# Minibinder design against a Paracoccaceae DUF6455 protein

The binder covers a largely helical face of the target, a DUF6455 domain-containing protein from Paracoccaceae. Nonpolar side chains lie there among polar and charged ones, and a methionine-bearing loop borders one end. The 77-residue minibinder lays its first helix along this face, with its second helix alongside. Every structure and binding outcome described here is computed, not measured.

Target sequence: MQVNVRPAGPGKDGATTNGGMPMFGSKRIAHHSDLMTRMSETVGADLGEAIAEGRIDAEMLRAATISCAGCDEAAECPSWLDDHAAGAEAPPDYCRNRNLMMALQG

Starting binder: SQAEEDAQNLTILTLHAKIVVSQLRKKPDATARSVTRAVRLLVRGFKRVNPQLAREADGIERSVVKKVEELFAAAAQ

The two are predicted to dock like this:
């Protein structure tokens, strides 16, 4: 039985589903790309160097960006980054890209 | 839709190219050549997964490489 289960509109969590792939507005993608970049710098996981050395590729970065854009802690993350501007050994426990970031620490 | 997914993927590629440039140009041995190579590696990987977007990806690559050349030319004066 199919029921009317998803009156989803834009603005809720910032995502809509299209063929199973999460879709976000361009402002949210840009904002979370900036947060992801700041996180990589804070924990010493240089994304640019990883690309240049072939340790990650465009698809891994895309997946990381989408994961970050879907993060439920988007309001907390900027404060954490400000508090750890001098550096941190690992991302916060809620960071969906924690494993990737720690794998890239050099 | 496919068109919406394609647009999101191209937006993400543009942002990632900017990340690559921003992070690599901070390295003390960075050159326009080394940064451009990394951008081209990123775009090549994107086109492998998204062959239908190759023309658009090549356009992004050309735009970013031009900006890399301008940035390093400005630093050299």
């Amino acid at each position: 039985m199919q029921v009317n289960v998803r009156p989803a509109g834009p603005g809720k969590d910032g995502a809509t589903t299209n063929g199973g792939m999460p879709m976000f507005g361009s402002k949210r993608i840009a904002h979370h790309s900036d947060l992801m970049t700041r996180m990589s710098e804070t924990v010493g996981a240089d994304l640019g160097e990883a690309i240049a050395e072939g340790r990650i590729d465009a698809e891994m970065l895309r997946a990381a960006t989408i994961s970050c854009a879907g993060c439920d802690e988007a309001a907390e993350c900027p404060s954490w980054l400000d508090d750890h501007a001098a550096g941190a050994e690992a991302p916060p426990d809620y960071c969906r890209n924690r494993n990737l970031m720690m794998a890239l620490q050099g | 839709s496919q068109a919406e997914e394609d647009a999101q993927n191209l937006t993400i590629l543009t942002l990632h190219a900017k990340i690559v440039v921003s992070q690599l140009r901070k390295k003390p041995d960075a050159t326009a050549r080394s940064v451009t190579r990394a951008v081209r590696l990123l775009v090549r990987g994107f086109k492998r997964v998204n062959p239908q977007l190759a023309r658009e990806a090549d356009g992004i690559e050309r735009s970013v490489v031009k900006k890399v050349e301008e940035l390093f030319a400005a630093a050299a004066q």

Each variant is made from the running best and compared with it. Changes are always in the binder.

## The N-terminus and helix 1

The first variant combines S1N and L15A. Binder Ser1 only grazes target Asn18, while Leu15, in helix 1, rests on target Ile29, Ala30 and Ser33. The result is a large predicted loss. Asn1 has no stable partner and Ala15 hardly reaches Ser33, although binder Thr11 and Ile12 pick up contacts nearby. Stripping cover from a nonpolar patch is plausibly costly, but the two changes cannot be separated here.

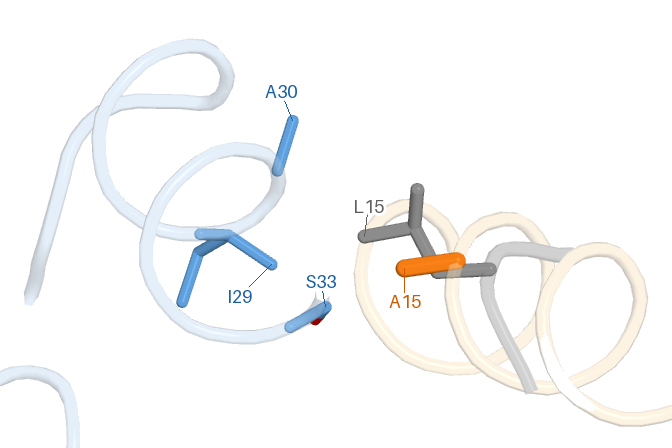
L15A beside target Ile29, Ala30 and Ser33, with the old side chain gray, the new one orange and target residues blue. These views use one predicted model apiece and draw its polar contacts as dashes; the text goes by what most predictions agree on, which may be fewer bonds.

S1V alone replaces the same terminal serine, with its faint contact to target Asn18. This variant is far less likely to bind, by the model. Val1 makes no lasting contact, and the interface does not explain so large an effect. Since position 1 can matter by itself, the previous loss cannot simply be assigned to L15A.

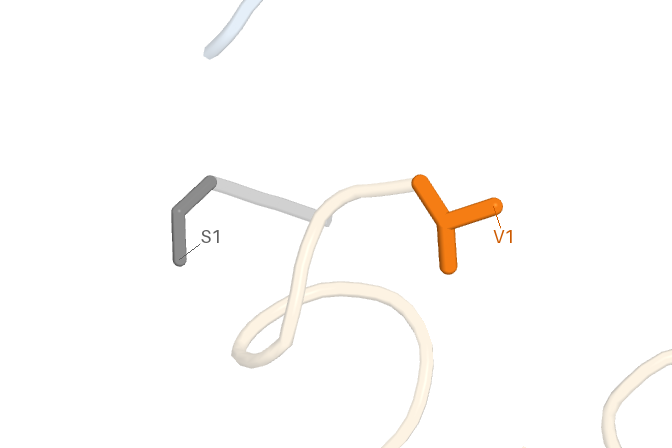
S1V, with the old binder laid onto the new pose and no target residue close enough to be drawn.

Q23R changes a helix 1 glutamine that hydrogen-bonds to target Ser40 and to the backbone of Leu47 and Gly48. The calculation strongly disfavors it. Arg23 lies against Gly48 and forms a salt bridge with target Glu41, while binder Lys26 loses its own bridge to that glutamate. The arginine seems to give up well-matched hydrogen bonds only to take a neighbor's partner.

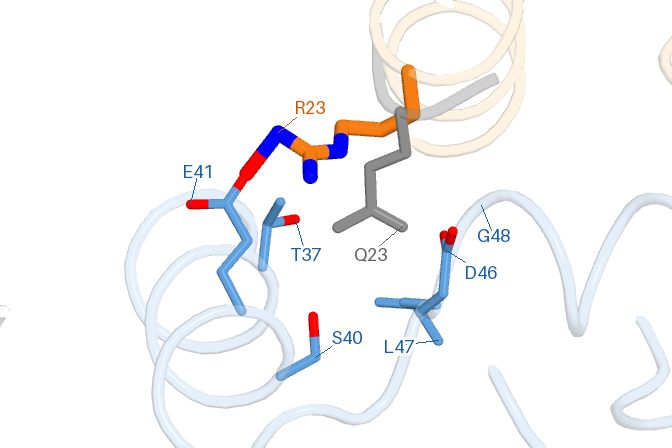
Q23R among target Ser40, Glu41, Leu47 and Gly48.

Early in helix 1, Q8L replaces a glutamine that hydrogen-bonds to the backbone of target Pro22 and Phe24 and leans on Met23. The variant is predicted to bind better and becomes the running best. Leu8 sits against target Ser26 and Ile29, while binder Ile12 loses touch with Ile66. Burying nonpolar surface probably repays more here than hydrogen bonds to a loop that water can also satisfy.

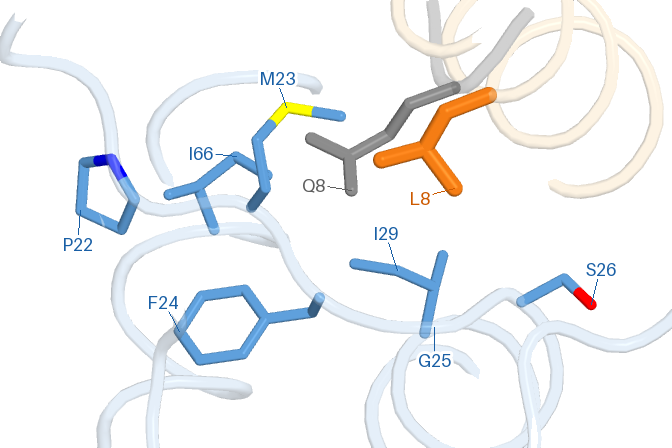
Q8L with target Pro22, Met23, Phe24, Ser26 and Ile29.

## Helix 2 and the facing side of helix 1

L42I alters a helix 2 leucine that contacts target Ile51 and Ala58. It brings a predicted loss. Ile42 keeps both partners and binder Arg37 gains a hydrogen bond to the backbone of target Ala52, but the salt bridge from binder Arg48 to target Asp57 disappears. Branching closer to the backbone may shift how helix 2 sits.

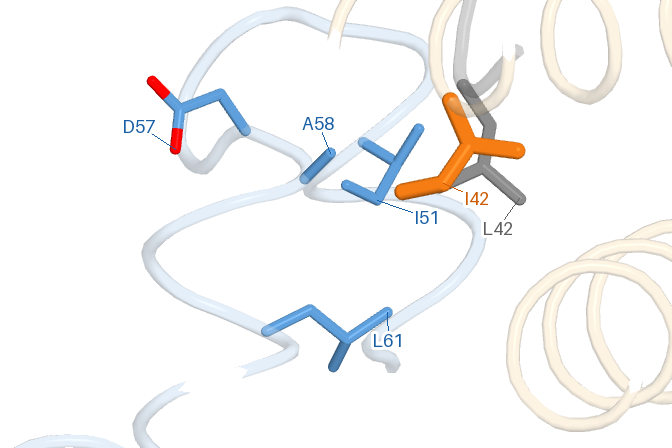
L42I near target Ile51, Asp57, Ala58 and Leu61.

E5F and H16N come together in helix 1. Binder Glu5 lies on target Met23, and His16 touches target Leu61 and Arg62 while hydrogen-bonding to Thr65. The pair is favored by the calculation and joins Q8L in the running best. Phe5 covers both Met21 and Met23, and Asn16 keeps Leu61 and the Thr65 bond. Binder Leu8 gains Met21, and Ile12 exchanges Ile29 for Thr65 and Ile66. An aromatic ring suits methionines, and a smaller residue at 16 may let the helix settle, but neither change can be credited alone.

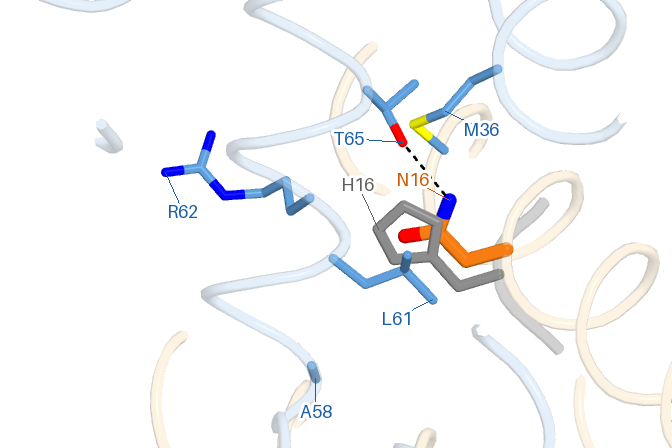
H16N with target Leu61, Arg62 and Thr65.

Late in helix 1, L24Y enlarges a leucine resting on target Gly48, Glu49 and Ala52. The variant is inferior by the score. Tyr24 touches the same residues, so the contacts offer no clear cause; a rigid ring may fit this patch less well.

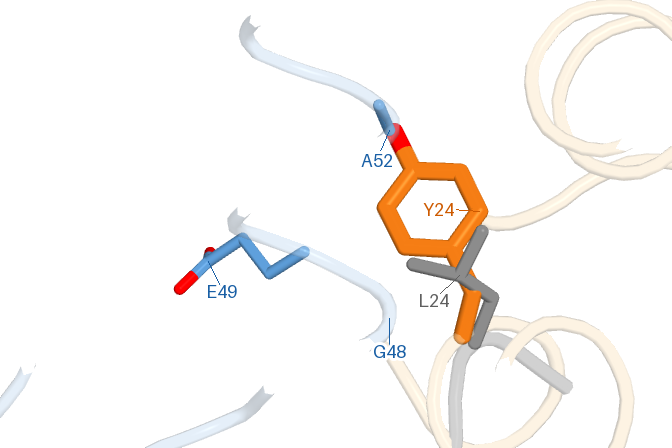
L24Y over target Gly48, Glu49 and Ala52.

One turn earlier, V20K swaps a valine nestled against target Gly48 and Ile51 for lysine. It is predicted to bind much worse, and the model cannot place the binder with confidence. A long, charged side chain probably finds neither room nor a compensating partner in this nonpolar spot.

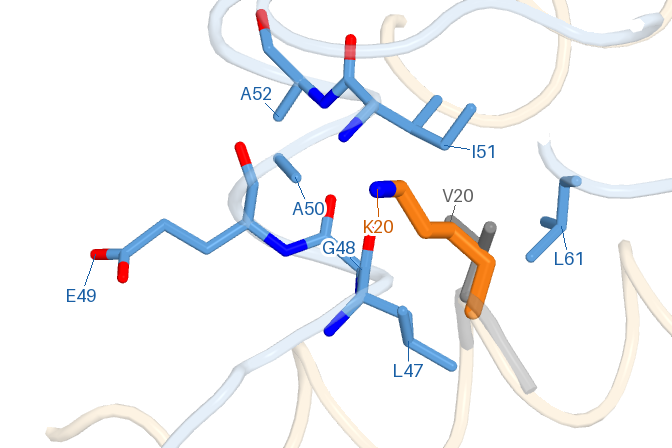
V20K laid onto the earlier design's pose, near target Leu47, Gly48, Ile51 and Leu61.

## The edges and middle of the interface

F5Y and K26R act at opposite ends of helix 1, where Phe5 covers target Met21 and Met23 and Lys26 pairs with target Glu41. The prediction is essentially unchanged, so the running best stands. Tyr5 retains only Met21, and Arg26 preserves the salt bridge. Both changes conserve the side chain's character, which likely explains the tolerance.

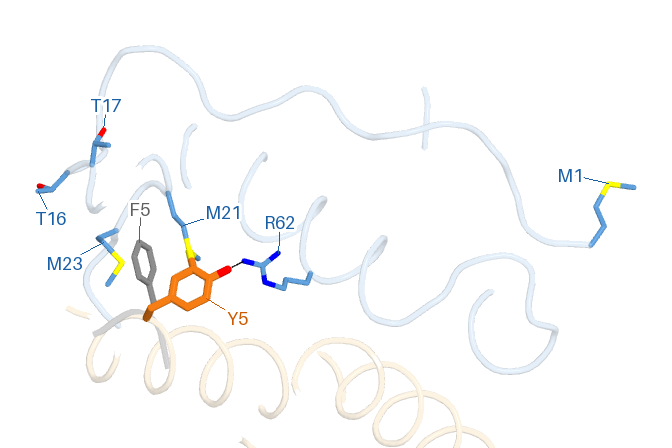
F5Y beside target Met21 and Met23.

E4L is paired with A38V. Binder Glu4 just brushes target Met23, and Ala38, in helix 2, meets target Ala52. The variant is about level by the score and is not kept. Leu4 remains marginal. Val38 adds target Ile51, but binder Val20 loses Gly48 and Ile51, and Leu24 loses Ala52. The added bulk appears to redistribute packing without improving it.

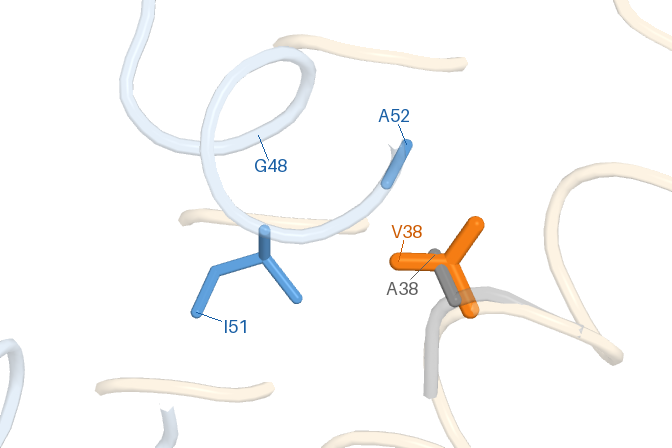
A38V facing target Gly48, Ile51 and Ala52.

I12D and L24T replace two nonpolar residues of helix 1: Ile12, against target Arg62, Thr65 and Ile66, and Leu24, against target Gly48, Glu49 and Ala52. A large predicted loss follows, and no reliable pose emerges. Burying an aspartate could be costly even near Arg62, and threonine offers less cover than leucine, but their shares are unknown.

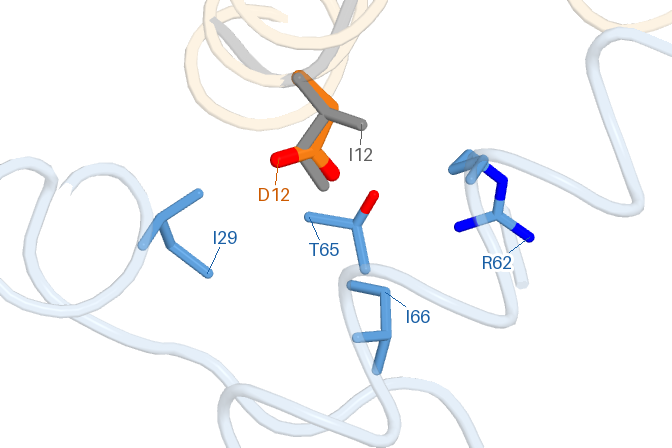
I12D laid onto the earlier design's pose, with target Ile29, Arg62, Thr65 and Ile66.

L15I reshapes the leucine lying on target Ile29, Ala30 and Ser33. The calculation has no real preference, and the leucine stays. Ile15 keeps Ile29 and Ala30. Binder Gln23 gains a hydrogen bond to target Glu41, while Leu8 loses Met21 and Ile19 loses Leu47. A nonpolar side chain of the same size seems sufficient here.

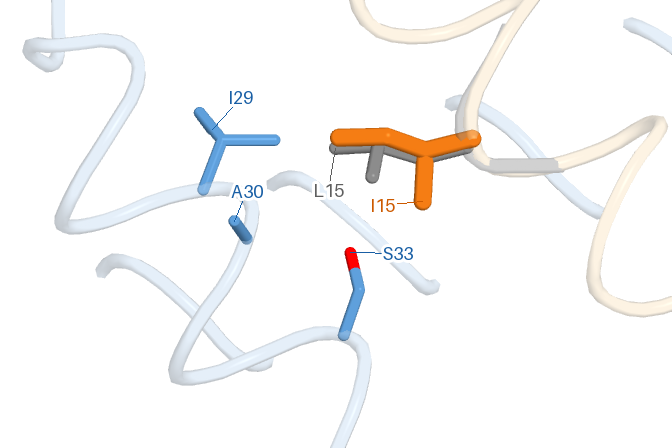
L15I against target Ile29, Ala30 and Ser33.

## The methionine loop and the helical face

Q2M changes a glutamine at the start of helix 1 that has no persistent target contact. Predicted binding is about the same, and the change is not carried forward. Met2 also finds no partner, so its nonpolar surface presumably has nothing to contribute.

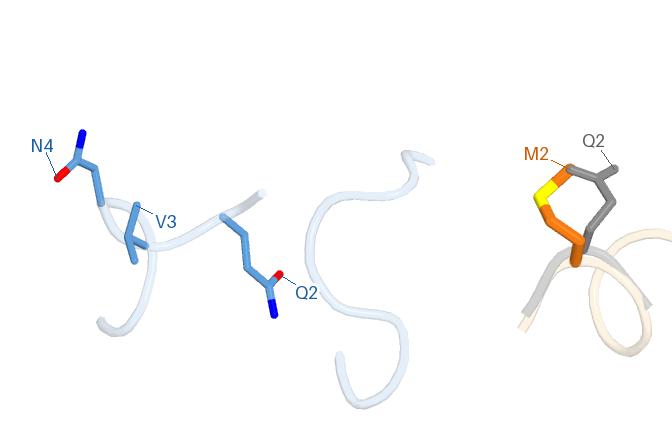
Binder change Q2M, with the target's own Gln2, Val3 and Asn4.

V20S puts a small polar residue in place of the valine on target Gly48 and Ile51. The variant is less likely to bind, by the model. Ser20 scarcely reaches either residue, binder Leu24 loses Glu49, and Leu8 loses Met21. Together with the lysine result, this suggests that the site needs compact nonpolar filling.

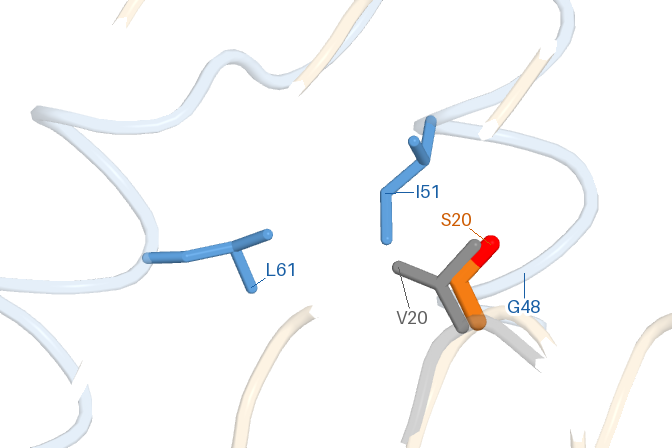
V20S near target Gly48, Ile51 and Leu61.

F5R trades the ring over target Met21 and Met23 for a positive charge. The score hardly moves, and Phe5 is retained. Arg5 lies along target Met21 and Asn18 and hydrogen-bonds to the latter, as do binder Glu4 and the backbone of Ser1. These bonds may offset the lost packing, so an aromatic ring does not appear essential.

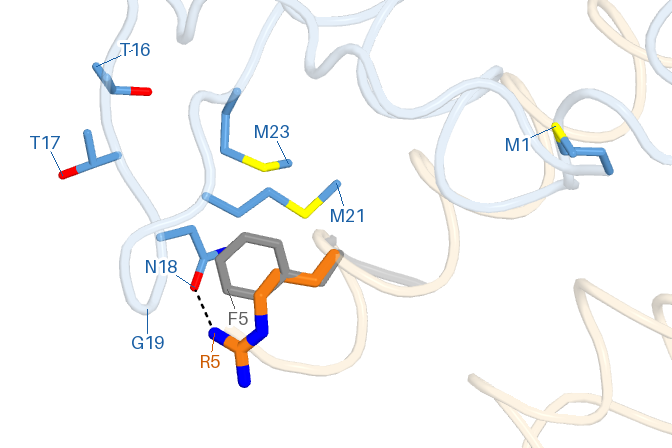
F5R with target Asn18, Met21 and Met23.

L24Q and G45F involve both binder helices. Leu24 covers target Gly48, Glu49 and Ala52, while Gly45, in helix 2, only skims target Ala58. The pair is heavily disfavored by the calculation, which yields no trustworthy placement. Glutamine may weaken the nonpolar contact, and phenylalanine may clash where glycine leaves space; either or both could be responsible.

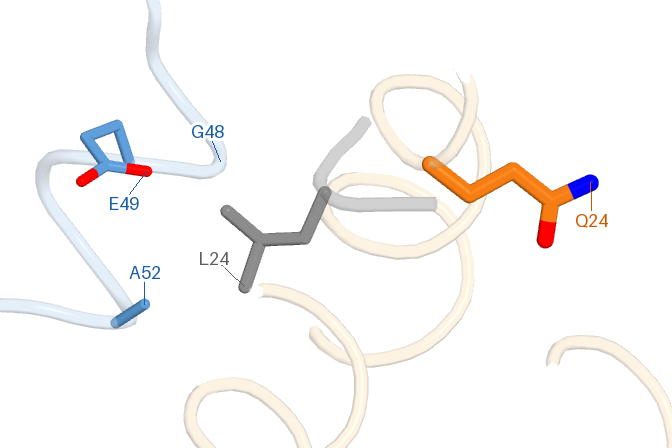
L24Q laid onto the earlier design's pose, beside target Gly48, Glu49 and Ala52.

E4Y and F5M change neighbors facing the target loop, where Glu4 grazes Met23 and Phe5 contacts Met21 and Met23. There is no clear predicted gain or loss, and neither change is kept. Tyr4 rests on Met23 and hydrogen-bonds to the backbone of target Phe24. Met5 holds only Met21, and binder Leu8 loses Met23. The loop seems to accept several roughly equivalent arrangements.

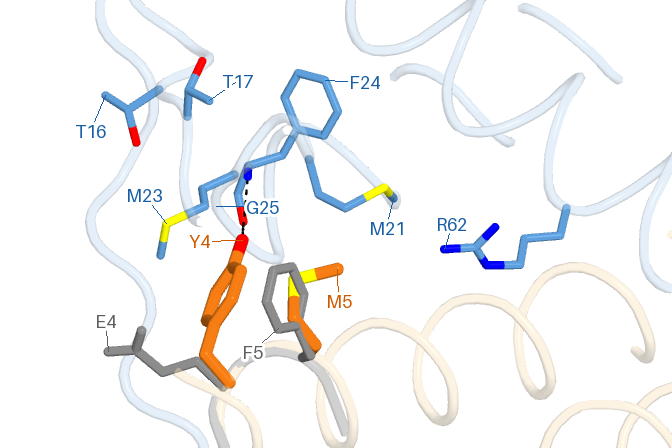
E4Y and F5M with target Met21, Met23 and Phe24.

I12N replaces the isoleucine set against target Arg62, Thr65 and Ile66. This variant is far inferior by the score. Asn12 retains only Arg62, binder Asn16 loses its Thr65 hydrogen bond, and Leu8 moves from target Met21 and Ile29 to Phe24 and Gly25. As the aspartate variant also suggests, nonpolar bulk at 12 probably seats this stretch of helix.

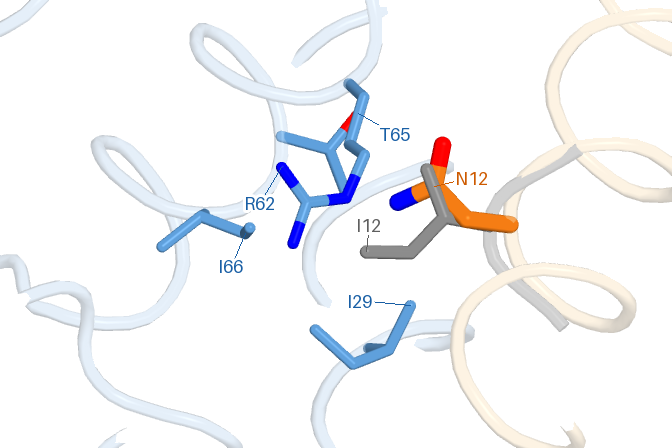
I12N among target Ile29, Arg62, Thr65 and Ile66.

## What the target wants from a binder

The overall best design carries E5F, Q8L and H16N. It is predicted to bind far better than the start, with a confidently modelled interface.

Final binder: SQAEFDALNLTILTLNAKIVVSQLRKKPDATARSVTRAVRLLVRGFKRVNPQLAREADGIERSVVKKVEELFAAAAQ

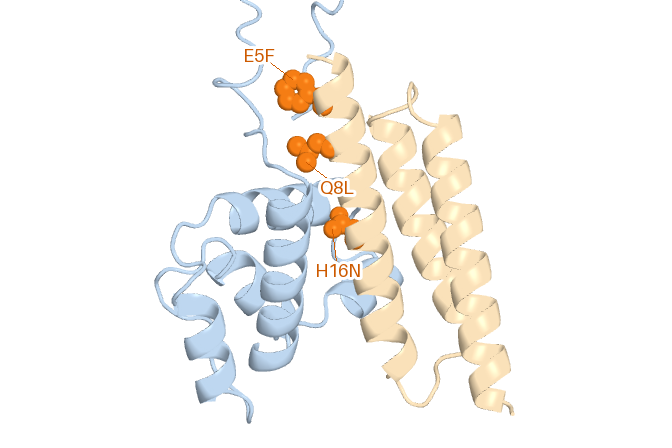
The whole final complex, with the target pale blue, the binder pale orange and side chains that differ from the start as orange spheres.

The predictions favor a nonpolar stripe along binder helix 1: Leu8 on target Met21, Met23 and Ile29; Ile12 on Arg62, Thr65 and Ile66; leucine or isoleucine at 15 on Ile29 and Ala30; Val20 on Gly48 and Ile51; and Leu24 on Gly48, Glu49 and Ala52. Binder Ile19, never varied, covers target Leu47. In helix 2, leucine is preferred to isoleucine at 42, against target Ile51 and Ala58.

The favored polar contacts are binder Gln23 to target Ser40 and the nearby backbone, Asn16 to target Thr65, and a positive residue at 26 opposite target Glu41. Binder Lys27, also never varied, pairs with target Asp46. Positions 2, 4 and 5 appear permissive.

The calculations argue against polar or charged residues at 12 and 20, arginine at 23 and tyrosine at 24. Polar residues at 24, alanine at 15 and bulk at 45 are suspect, though seen only in paired changes. Keeping Ser1 is also favored, for reasons the contacts do not reveal.